# Tuning an antibody Fv against a VbhA family antitoxin

The target is an antitoxin VbhA family protein from Janthinobacterium.

Target sequence (residues named without a prefix): MPDIQPPATTDIVSLDAARQRRHYIDLANAHPAWLEIKASWALEGIELVDDNAVDAGRMIAGDITYAQLINELRIKHSRQTLSDSVAL

Starting Fv (heavy chain H: and light chain L:, each numbered sequentially): VH: QVHLQQSGAELLRPGTSVKMSCKASGYTFTKYGMGWTKQRPGHGLEWIGDIFPVFDITNYNEKFKGKATLTADKSSSTAYMQFSSLTSEDSAIYYCARLPAFSLNPPGYDYWGQGTSVTVSS VL: DIILTQDELSNPVTSGESVSISCRSSKSLVLSEGYTLLNWFLQRPGQSPQLLIYLVSKRYSGVSDRFSGSGSGTDFTLEISRVKAEDVGVYYCQQSLDDYPTFGGGTKLEIK

The two are predicted to dock like this:
Amino acid sequence: MPDIQPPATTDIVSLDAARQRRHYIDLANAHPAWLEIKASWALEGIELVDDNAVDAGRMIAGDITYAQLINELRIKHSRQTLSDSVAL
Amino acid sequence: QVHLQQSGAELLRPGTSVKMSCKASGYTFTKYGMGWTKQRPGHGLEWIGDIFPVFDITNYNEKFKGKATLTADKSSSTAYMQFSSLTSEDSAIYYCARLPAFSLNPPGYDYWGQGTSVTVSS
Amino acid sequence: DIILTQDELSNPVTSGESVSISCRSSKSLVLSEGYTLLNWFLQRPGQSPQLLIYLVSKRYSGVSDRFSGSGSGTDFTLEISRVKAEDVGVYYCQQSLDDYPTFGGGTKLEIK
């Protein structure tokens, strides 16, 4: 069989990132407090999605602080609001 | 109505420890964090740390690591701060204040306790 | 650490006048569009601090419209119109941009 060239460095980083993303999502979804917070935000009309679960998982794992989680949610909300405005 | 009730004034000797409390009422305790600040007479406000009971997460000002210990009791809606190895520099008024958990427009520090006065005699 | 510098007021203020209180940050407090993380507090004599303004210019619930906040990434102003006796106290700015919130040194408002 011909040798398969190993994937480029970008592809290896992308695989590791995808595995780490899944890990954080799983940590968040296993945490009852995260599920309660998602429900609380849904009552305010804000749906927290997998990108938010990644950040919550990072905090649960101790990789970021609570303040960093809140700031990341704000940044993502700002980007979504601008994107919605432009895409009209 | 949101209220934060702090424990009473303390007069203490150097080298001892103190544990003060902040009892929350009028809101769902586990949806919010609690921050602690120090105010020395004639000085401004200095952040000590915060606790987020829903995740059992604490965050400390490096200056107070090893000095302050933040805990919370969800069943009594009470946050605690313990100081160890007291010195005269620990004489101050200590405040608790509510922090938002996941607010996009966060009025952080929106409710404050009345303060606990700590005096460490020399 | 992010250092917040507040100037002293030159003179006690006459009741009914307007006053401006400044706060300067050593670093931009802009997190993102719509999130510039500067707050204002009032501490009246013998009382705990109370929140007046958050996100530079948003008045907290129940705060008089005599209070207004403005500013850029590093330079901020609290304006108090028609100053009343109840406005006496120390005004603090506070940043919450990073994990390590800091307060300004305070600006004392006195009425003559």
């Amino acid at each position: 069989m011909p040798d398969i060239q190993p994937p480029a460095t970008t592809d290896i980083v992308s695989l590791d990132a995808a595995r780490q993303r899944r890990h954080y999502i799983d940590l968040a979804n296993a945490h009852p407090a995260w599920l309660e917070i998602k429900a609380s935000w849904a009552l305010e009309g804000i749906e927290l999605v997998d990108d938010n679960a990644v950040d919550a998982g990072r905090m649960i794992a101790g990789d970021i602080t609570y303040a960093q989680l809140i700031n990341e949610l704000r940044i993502k909300h700002s980007r979504q609001t601008l994107s919605d405005s432009v895409a009209l | 109505q949101v209220h934060l009730q702090q424990s009473g004034a303390e007069l203490l000797r150097p080298g001892t420890s103190v544990k003060m409390s902040c009892k929350a009422s009028g809101y769902t305790f586990t949806k919010y964090g609690m921050g602690w600040t120090k105010q020395r007479p004639g000085h401004g406000l200095e952040w000590i740390g915060d606790i987020f009971p829903v995740f059992d997460i604490t965050n400390y000002n490096e200056k107070f690591k090893g000095k302050a210990t933040l805990t919370a009791d969800k069943s009594s809606s009470t946050a605690y701060m313990q100081f160890s190895s007291l010195t005269s520099e620990d004489s101050a008024i200590y405040y608790c204040a509510r922090l938002p958990a996941f607010s996009l427009n966060p009025p952080g520090y929106d409710y404050w306790g009345q303060g606990t006065s700590v005096t460490v005699s020399s | 650490d992010i250092i917040l510098t507040q100037d002293e007021l030159s003179n006690p203020v006459t009741s009914g006048e307007s006053v401006s209180i400044s706060c300067r940050s050593s670093k931009s407090l802009v997190l993102s569009e719509g999130y510039t993380l500067l707050n204002w507090f009032l501490q009246r004599p013998g009382q705990s601090p109370q929140l007046l303004i958050y996100l530079v210019s948003k008045r907290y619930s129940g705060v008089s419209d005599r209070f207004s906040g403005s500013g850029s990434g590093t330079d901020f102003t609290l304006e108090i119109s028609r100053v009343k006796a109840e406005d006496v106290g120390v005004y603090y700015c506070q940043q919450s941009l990073d994990d390590y919130p800091t307060f300004g040194g305070g600006t004392k408002l006195e009425i003559k």

Every structure, gain and loss described here is a computational estimate, not a measurement.

## Around Thr65 and Tyr66

H:Phe52 rests against the target's Tyr66, and H:Phe55 against His31, Ala33, Ile37, Met59 and Ile60. What does H:F52W + H:F55N do in CDR-H2?

Result: The mutant scores far below the parent sequence, with no reliable pose. Asparagine may suit this largely hydrophobic patch poorly, or tryptophan may be too bulky.

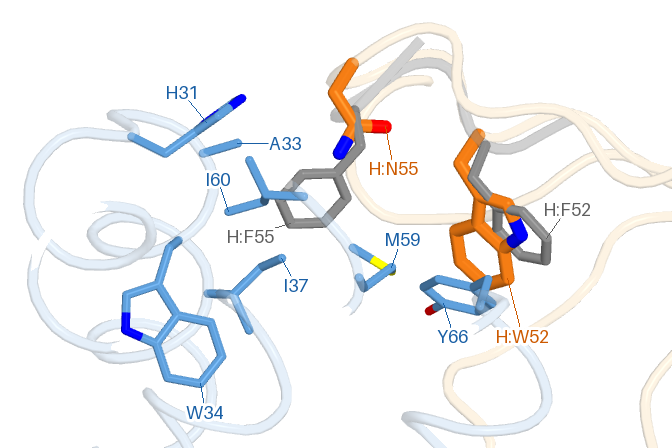
H:F52W + H:F55N overlaid on the parent pose near Ile37, Met59 and Tyr66, with old side chains gray, new ones orange and target residues blue. Here and below, any dashes link polar atoms that lie close in one sampled model; the text counts only contacts that most of the models share.

H:Leu99 in CDR-H3 has no lasting target contact. How does H:L99R fare?

Result: It is predicted to diminish binding sharply. No dependable pose emerges, so contacts cannot explain why.

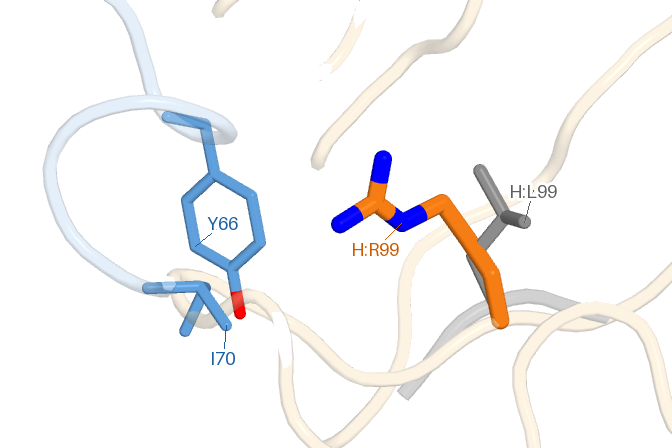
H:L99R overlaid on the parent pose near Tyr66 and Ile70.

L:Asp99 in CDR-L3 hydrogen-bonds to Thr65 and touches Gln68. What about L:D99Y?

Result: The replacement is predicted to be harmful, and the pose becomes uncertain. Tyrosine may be unable to reproduce aspartate's hydrogen bond.

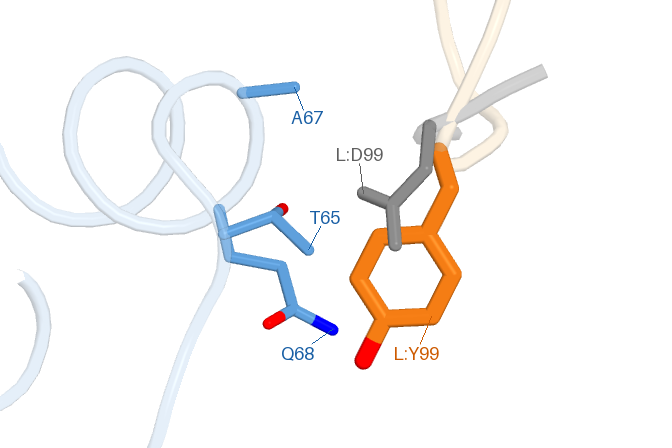
L:D99Y overlaid on the parent pose near Thr65 and Gln68.

H:Phe52 meets Tyr66, while H:Phe102 sits among Trp34, Ile37, Tyr66 and Leu69. What follows from H:F52T + H:F102V?

Result: The modelled interface deteriorates severely, leaving no clear pose. Lost aromatic packing is a likely cause, at either site or both.

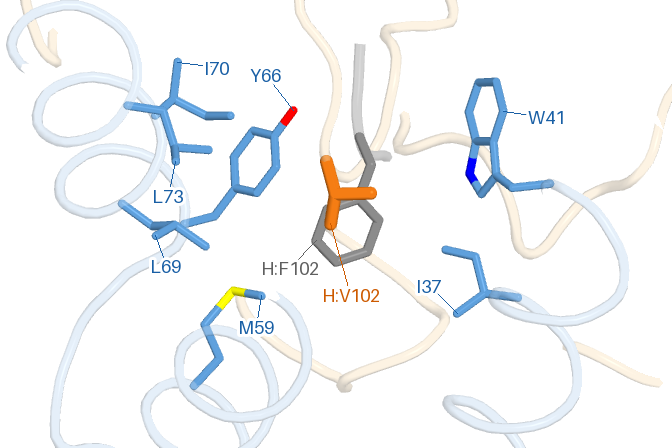
H:F102V with Ile37, Tyr66 and Leu69.

## CDR-H3 and neighbouring loops

H:Leu104 touches Trp41 and His77, H:Pro106 touches Arg74, and L:Tyr100 has no regular target partner. How does H:L104I + H:P106D + L:Y100P compare?

Result: It scores above the parent sequence and takes its place. H:Ile104 keeps both partners, adds Ile46, Leu73 and Arg74, and forms a backbone hydrogen bond to Arg74. H:Asp106 only grazes Arg74, and L:Pro100 stays unengaged. The broader packing may outweigh lost light-chain hydrogen bonds to Asn71 and Thr65, though no replacement is tested alone.

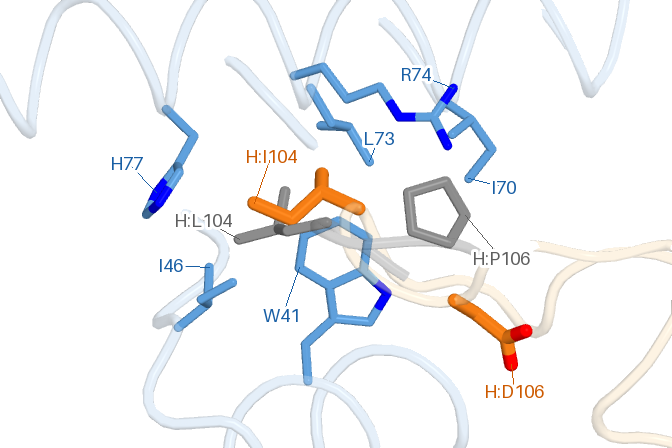
H:L104I + H:P106D with Trp41, Leu73, Arg74 and His77.

H:Thr30 in CDR-H1 makes no consistent contact, and H:Ala101 has a backbone hydrogen bond to Tyr66. What happens with H:T30V + H:A101F?

Result: The pair is predicted to boost binding and is carried forward. In a shifted pose, H:Val30 meets Ala33, Glu36 and Ile37, while H:Phe101 meets Ile37, Met59 and Tyr66. H:Lys31 gains a salt bridge to Glu44, although H:Phe55 leaves Ala33, Ile37 and Met59. The new nonpolar packing and charge pairing probably contribute.

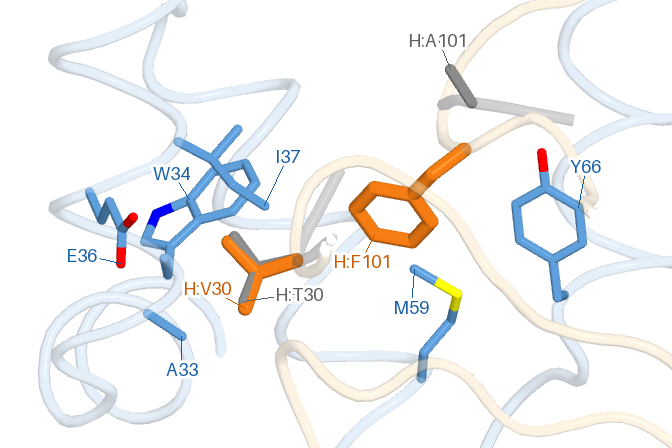
H:T30V + H:A101F near Ala33, Ile37 and Tyr66, with the old binder overlaid on the new pose.

## CDR-L1 and the Arg74 helix

H:Asn105 lacks a steady target partner, while L:Tyr35 lies against Arg74 and His77. What is the effect of H:N105F + L:Y35E?

Result: Predicted binding falls steeply. H:Phe105 reaches His77, but L:Glu35 loses touch with the target, suggesting that a negative charge cannot stand in for the ring here.

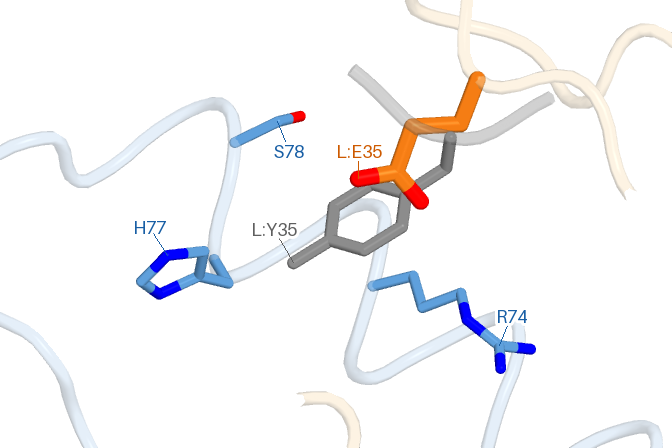
L:Y35E with Arg74, His77 and Ser78.

H:Ser103 brushes Tyr66 and Ile70; L:Leu31 contacts Asn71, Arg74 and Ile75; L:Glu33 has a backbone hydrogen bond to Ser78. Where does H:S103R + L:L31Y + L:E33D land?

Result: It scores far below the parent sequence, despite salt bridges from H:Arg103 to Glu44 and L:Asp33 to Arg74. L:Tyr31 misses Arg74, H:Phe101 loses Ile37 and H:Val54 loses Trp34. Salt bridges, which compete with water, may not repay that lost packing.

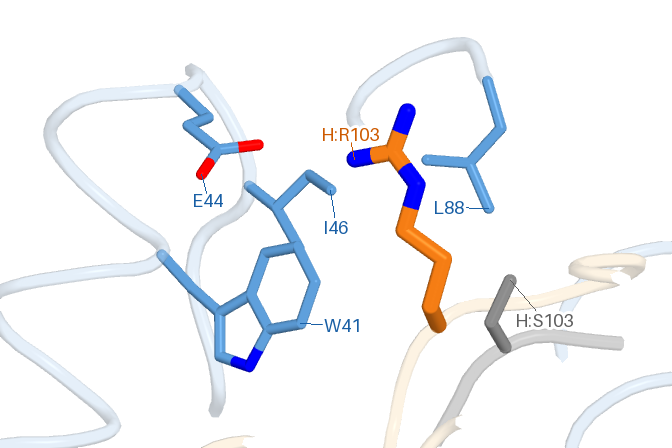
H:S103R with Trp41 and Glu44.

L:Leu37 only skims Asn71 and Arg74. What does L:L37H bring?

Result: It is predicted to be harmful. Histidine settles against Ile70, Asn71 and Arg74, but heavy-chain contacts rearrange, with H:Phe101 losing Tyr66. The local gain may disturb the fit elsewhere.

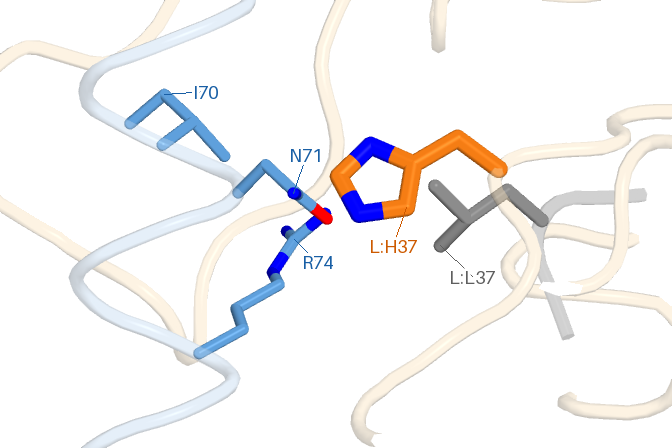
L:L37H with Ile70, Asn71 and Arg74.

## The Trp34, Met59 and Tyr66 surface

H:Phe52 still touches Tyr66, and H:Phe55 now meets His31, Trp34, Ala56 and Ile60. How does H:F52A + H:F55I perform?

Result: The modelled interface deteriorates greatly. H:Ala52 loses Tyr66 and H:Ile55 keeps only His31, suggesting that hydrophobicity without the rings' reach is insufficient.

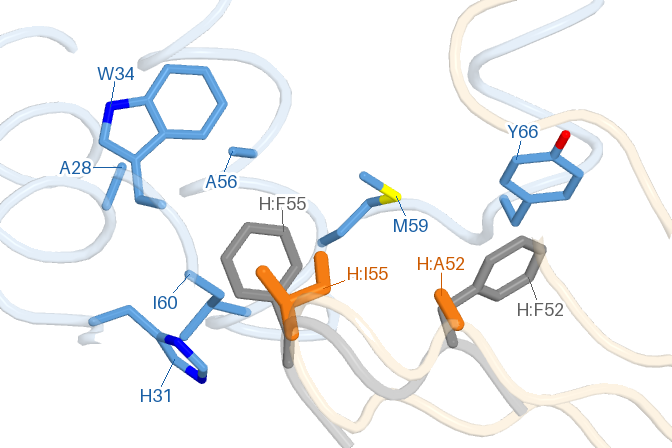
H:F52A + H:F55I with His31, Trp34, Ile60 and Tyr66.

With H:Phe55 on that same patch and L:Leu31 on Asn71, Arg74 and Ile75, what comes of H:F55V + L:L31S?

Result: The mutant is predicted to be very harmful and cannot be placed reliably. Smaller side chains plausibly remove packing in both regions.

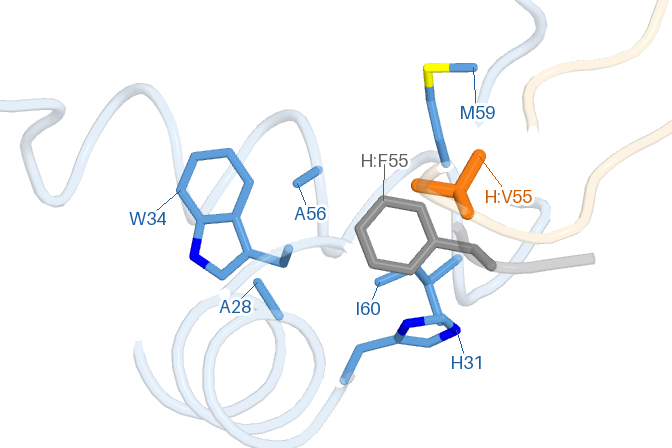
H:F55V with His31, Trp34 and Ile60.

H:Val54 nestles against Ala33, Trp34 and Ile37, while L:Asp99 now just grazes Thr65 and Ala67. What about H:V54L + L:D99S?

Result: It scores far below the parent sequence, with no trustworthy pose. Leucine may crowd a site that fits valine, but the lost aspartate could also matter.

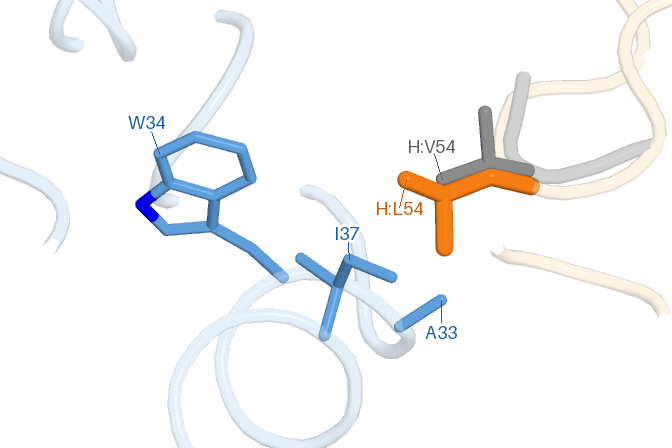
H:V54L with Ala33, Trp34 and Ile37.

H:Phe101 contacts Ile37, Met59 and Tyr66. What changes with H:F101L?

Result: The replacement is predicted to diminish binding. Leucine only brushes those residues and Trp41, and H:Phe102 loses its backbone hydrogen bond to Tyr66. The larger, flat ring appears to fill this space better.

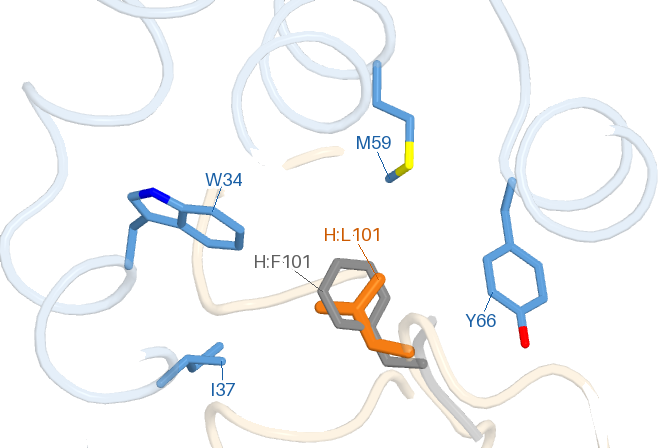
H:F101L with Ile37, Met59 and Tyr66.

## Around Tyr66 and Arg74

H:Phe52 leans on Tyr66, and L:Tyr35 on Arg74 and His77. How does H:F52W + L:Y35L fare?

Result: Predicted binding drops sharply, and the pose is unresolved. Tryptophan may again be too large, or the tyrosine ring may be missed.

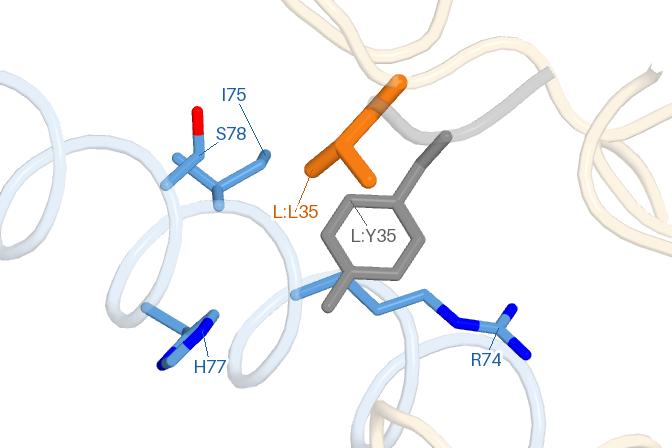
L:Y35L with Arg74 and His77.

H:Asn59 in CDR-H2 makes only glancing contact with Thr65. What does H:N59Y do?

Result: The modelled interface improves, and this mutant becomes the parent sequence. Tyrosine lies against Thr65 and Tyr66 and hydrogen-bonds to the Tyr66 backbone. Its long ring and polar tip seem to outweigh losses elsewhere, including H:Phe102 contacts with Ala56 and Met59.

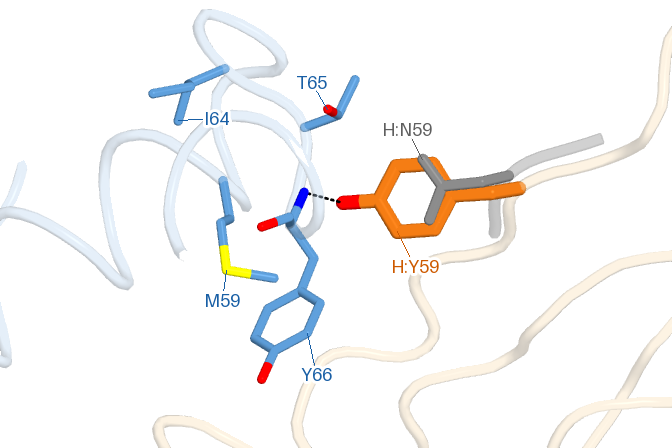
H:N59Y with Thr65 and Tyr66.

H:Val30 touches Ala33 and Glu36, H:Ile57 touches Met59 and Ile60, and H:Tyr59 holds Thr65 and Tyr66. What follows from H:V30M + H:I57Y + H:Y59I?

Result: The mutant scores below the parent sequence. H:Met30 moves to Ile37, and H:Ile59 retains only Thr65. H:Tyr57 keeps Met59 and takes over the bond to the Tyr66 backbone, but loses Ile60. Relocating that bond apparently does not compensate for the altered packing.

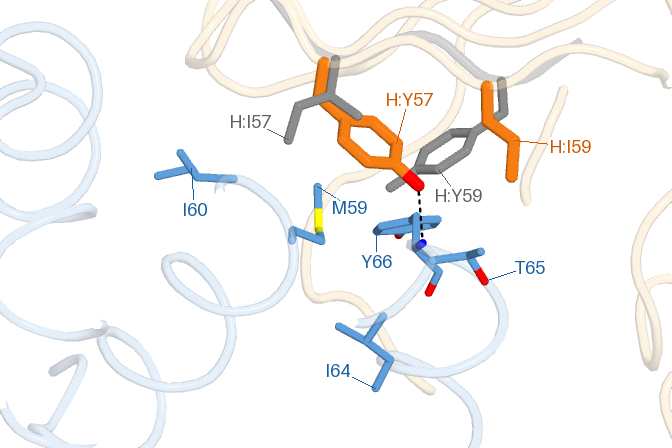
H:I57Y + H:Y59I with Met59, Ile60, Thr65 and Tyr66.

H:Leu99 still has no lasting contact, and L:Leu37 skims Asn71 and Arg74. How does H:L99R + L:L37D compare?

Result: The pair is predicted to be helpful and joins the parent sequence. H:Arg99 rests against Tyr66, L:Asp37 forms a salt bridge with Arg74, and L:Leu97 regains a backbone hydrogen bond to Asn71. H:L99R alone scores very poorly in the starting design, so its effect probably depends on L:Asp37 or the intervening replacements.

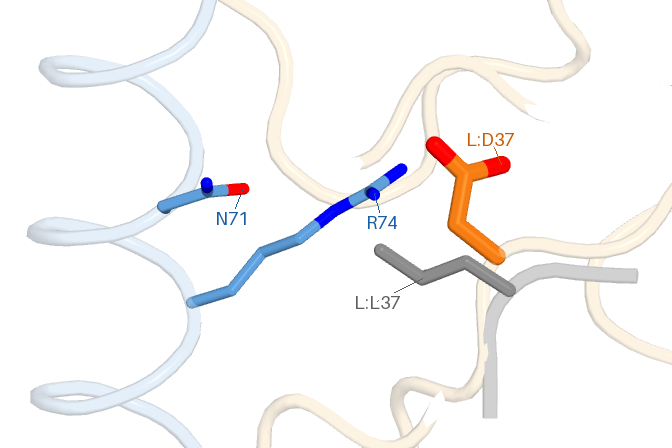
L:L37D with Asn71 and Arg74.

## CDR-H1 and the Glu44 helix

H:Lys31 hydrogen-bonds to Ser40, touches Trp41 and pairs with Glu44, while H:Phe52 contacts Tyr66. What happens with H:K31Y + H:F52L?

Result: It is predicted to diminish binding greatly. H:Tyr31 contacts Glu36, Ile37 and Ser40 and bonds to the Glu36 backbone, but cannot make the salt bridge. H:Leu52 still reaches Tyr66. The lost charge, the lost phenyl ring or both may be responsible.

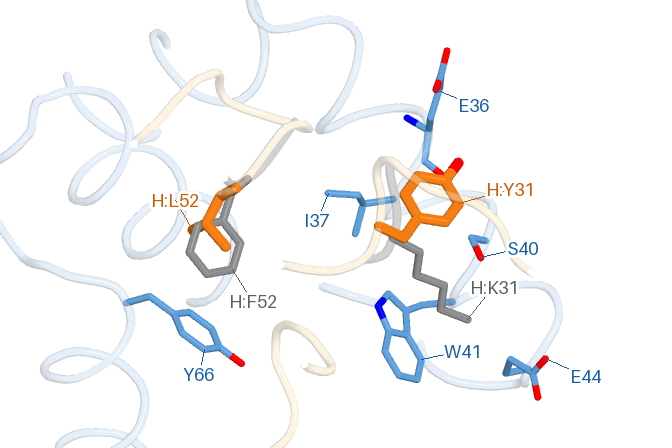
H:K31Y + H:F52L with Glu36, Ser40, Glu44 and Tyr66.

## The whole interface

The best design scores far above the start and carries H:T30V + H:N59Y + H:L99R + H:A101F + H:L104I + H:P106D + L:L37D + L:Y100P.

Final sequence: VH: QVHLQQSGAELLRPGTSVKMSCKASGYTFVKYGMGWTKQRPGHGLEWIGDIFPVFDITYYNEKFKGKATLTADKSSSTAYMQFSSLTSEDSAIYYCARRPFFSINDPGYDYWGQGTSVTVSS VL: DIILTQDELSNPVTSGESVSISCRSSKSLVLSEGYTDLNWFLQRPGQSPQLLIYLVSKRYSGVSDRFSGSGSGTDFTLEISRVKAEDVGVYYCQQSLDDPPTFGGGTKLEIK

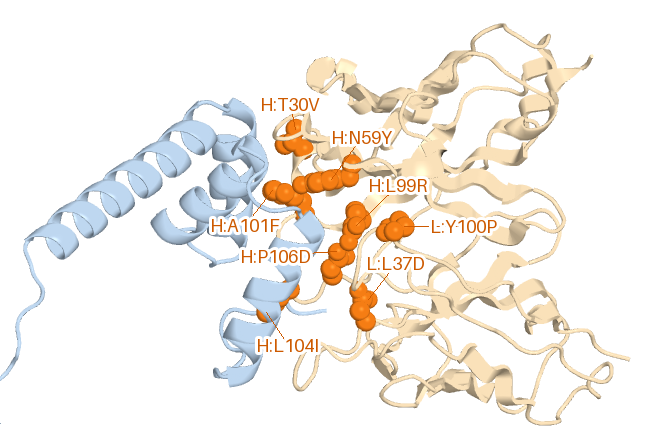
The final complex, with the target pale blue, the binder pale orange and side chains that differ from the start as orange spheres.

The predictions favor aromatic packing across the target's Trp34, Ile37, Met59 and Tyr66 surface. Single replacements support H:Phe101 and H:Tyr59, while support for H:Phe52, H:Phe55 and H:Phe102 comes from combined mutants. Compact H:Val30 and H:Val54 cover the Ala33 region, and positively charged H:Lys31 complements Glu44.

Along the Arg74 helix, the models favor aliphatic H:Ile104 and L:Leu31, aromatic L:Tyr35, and acidic L:Asp37 introduced together with H:Arg99. They disfavor shrinking the interface rings, combinations containing H:Trp52, and trading established packing for new salt bridges.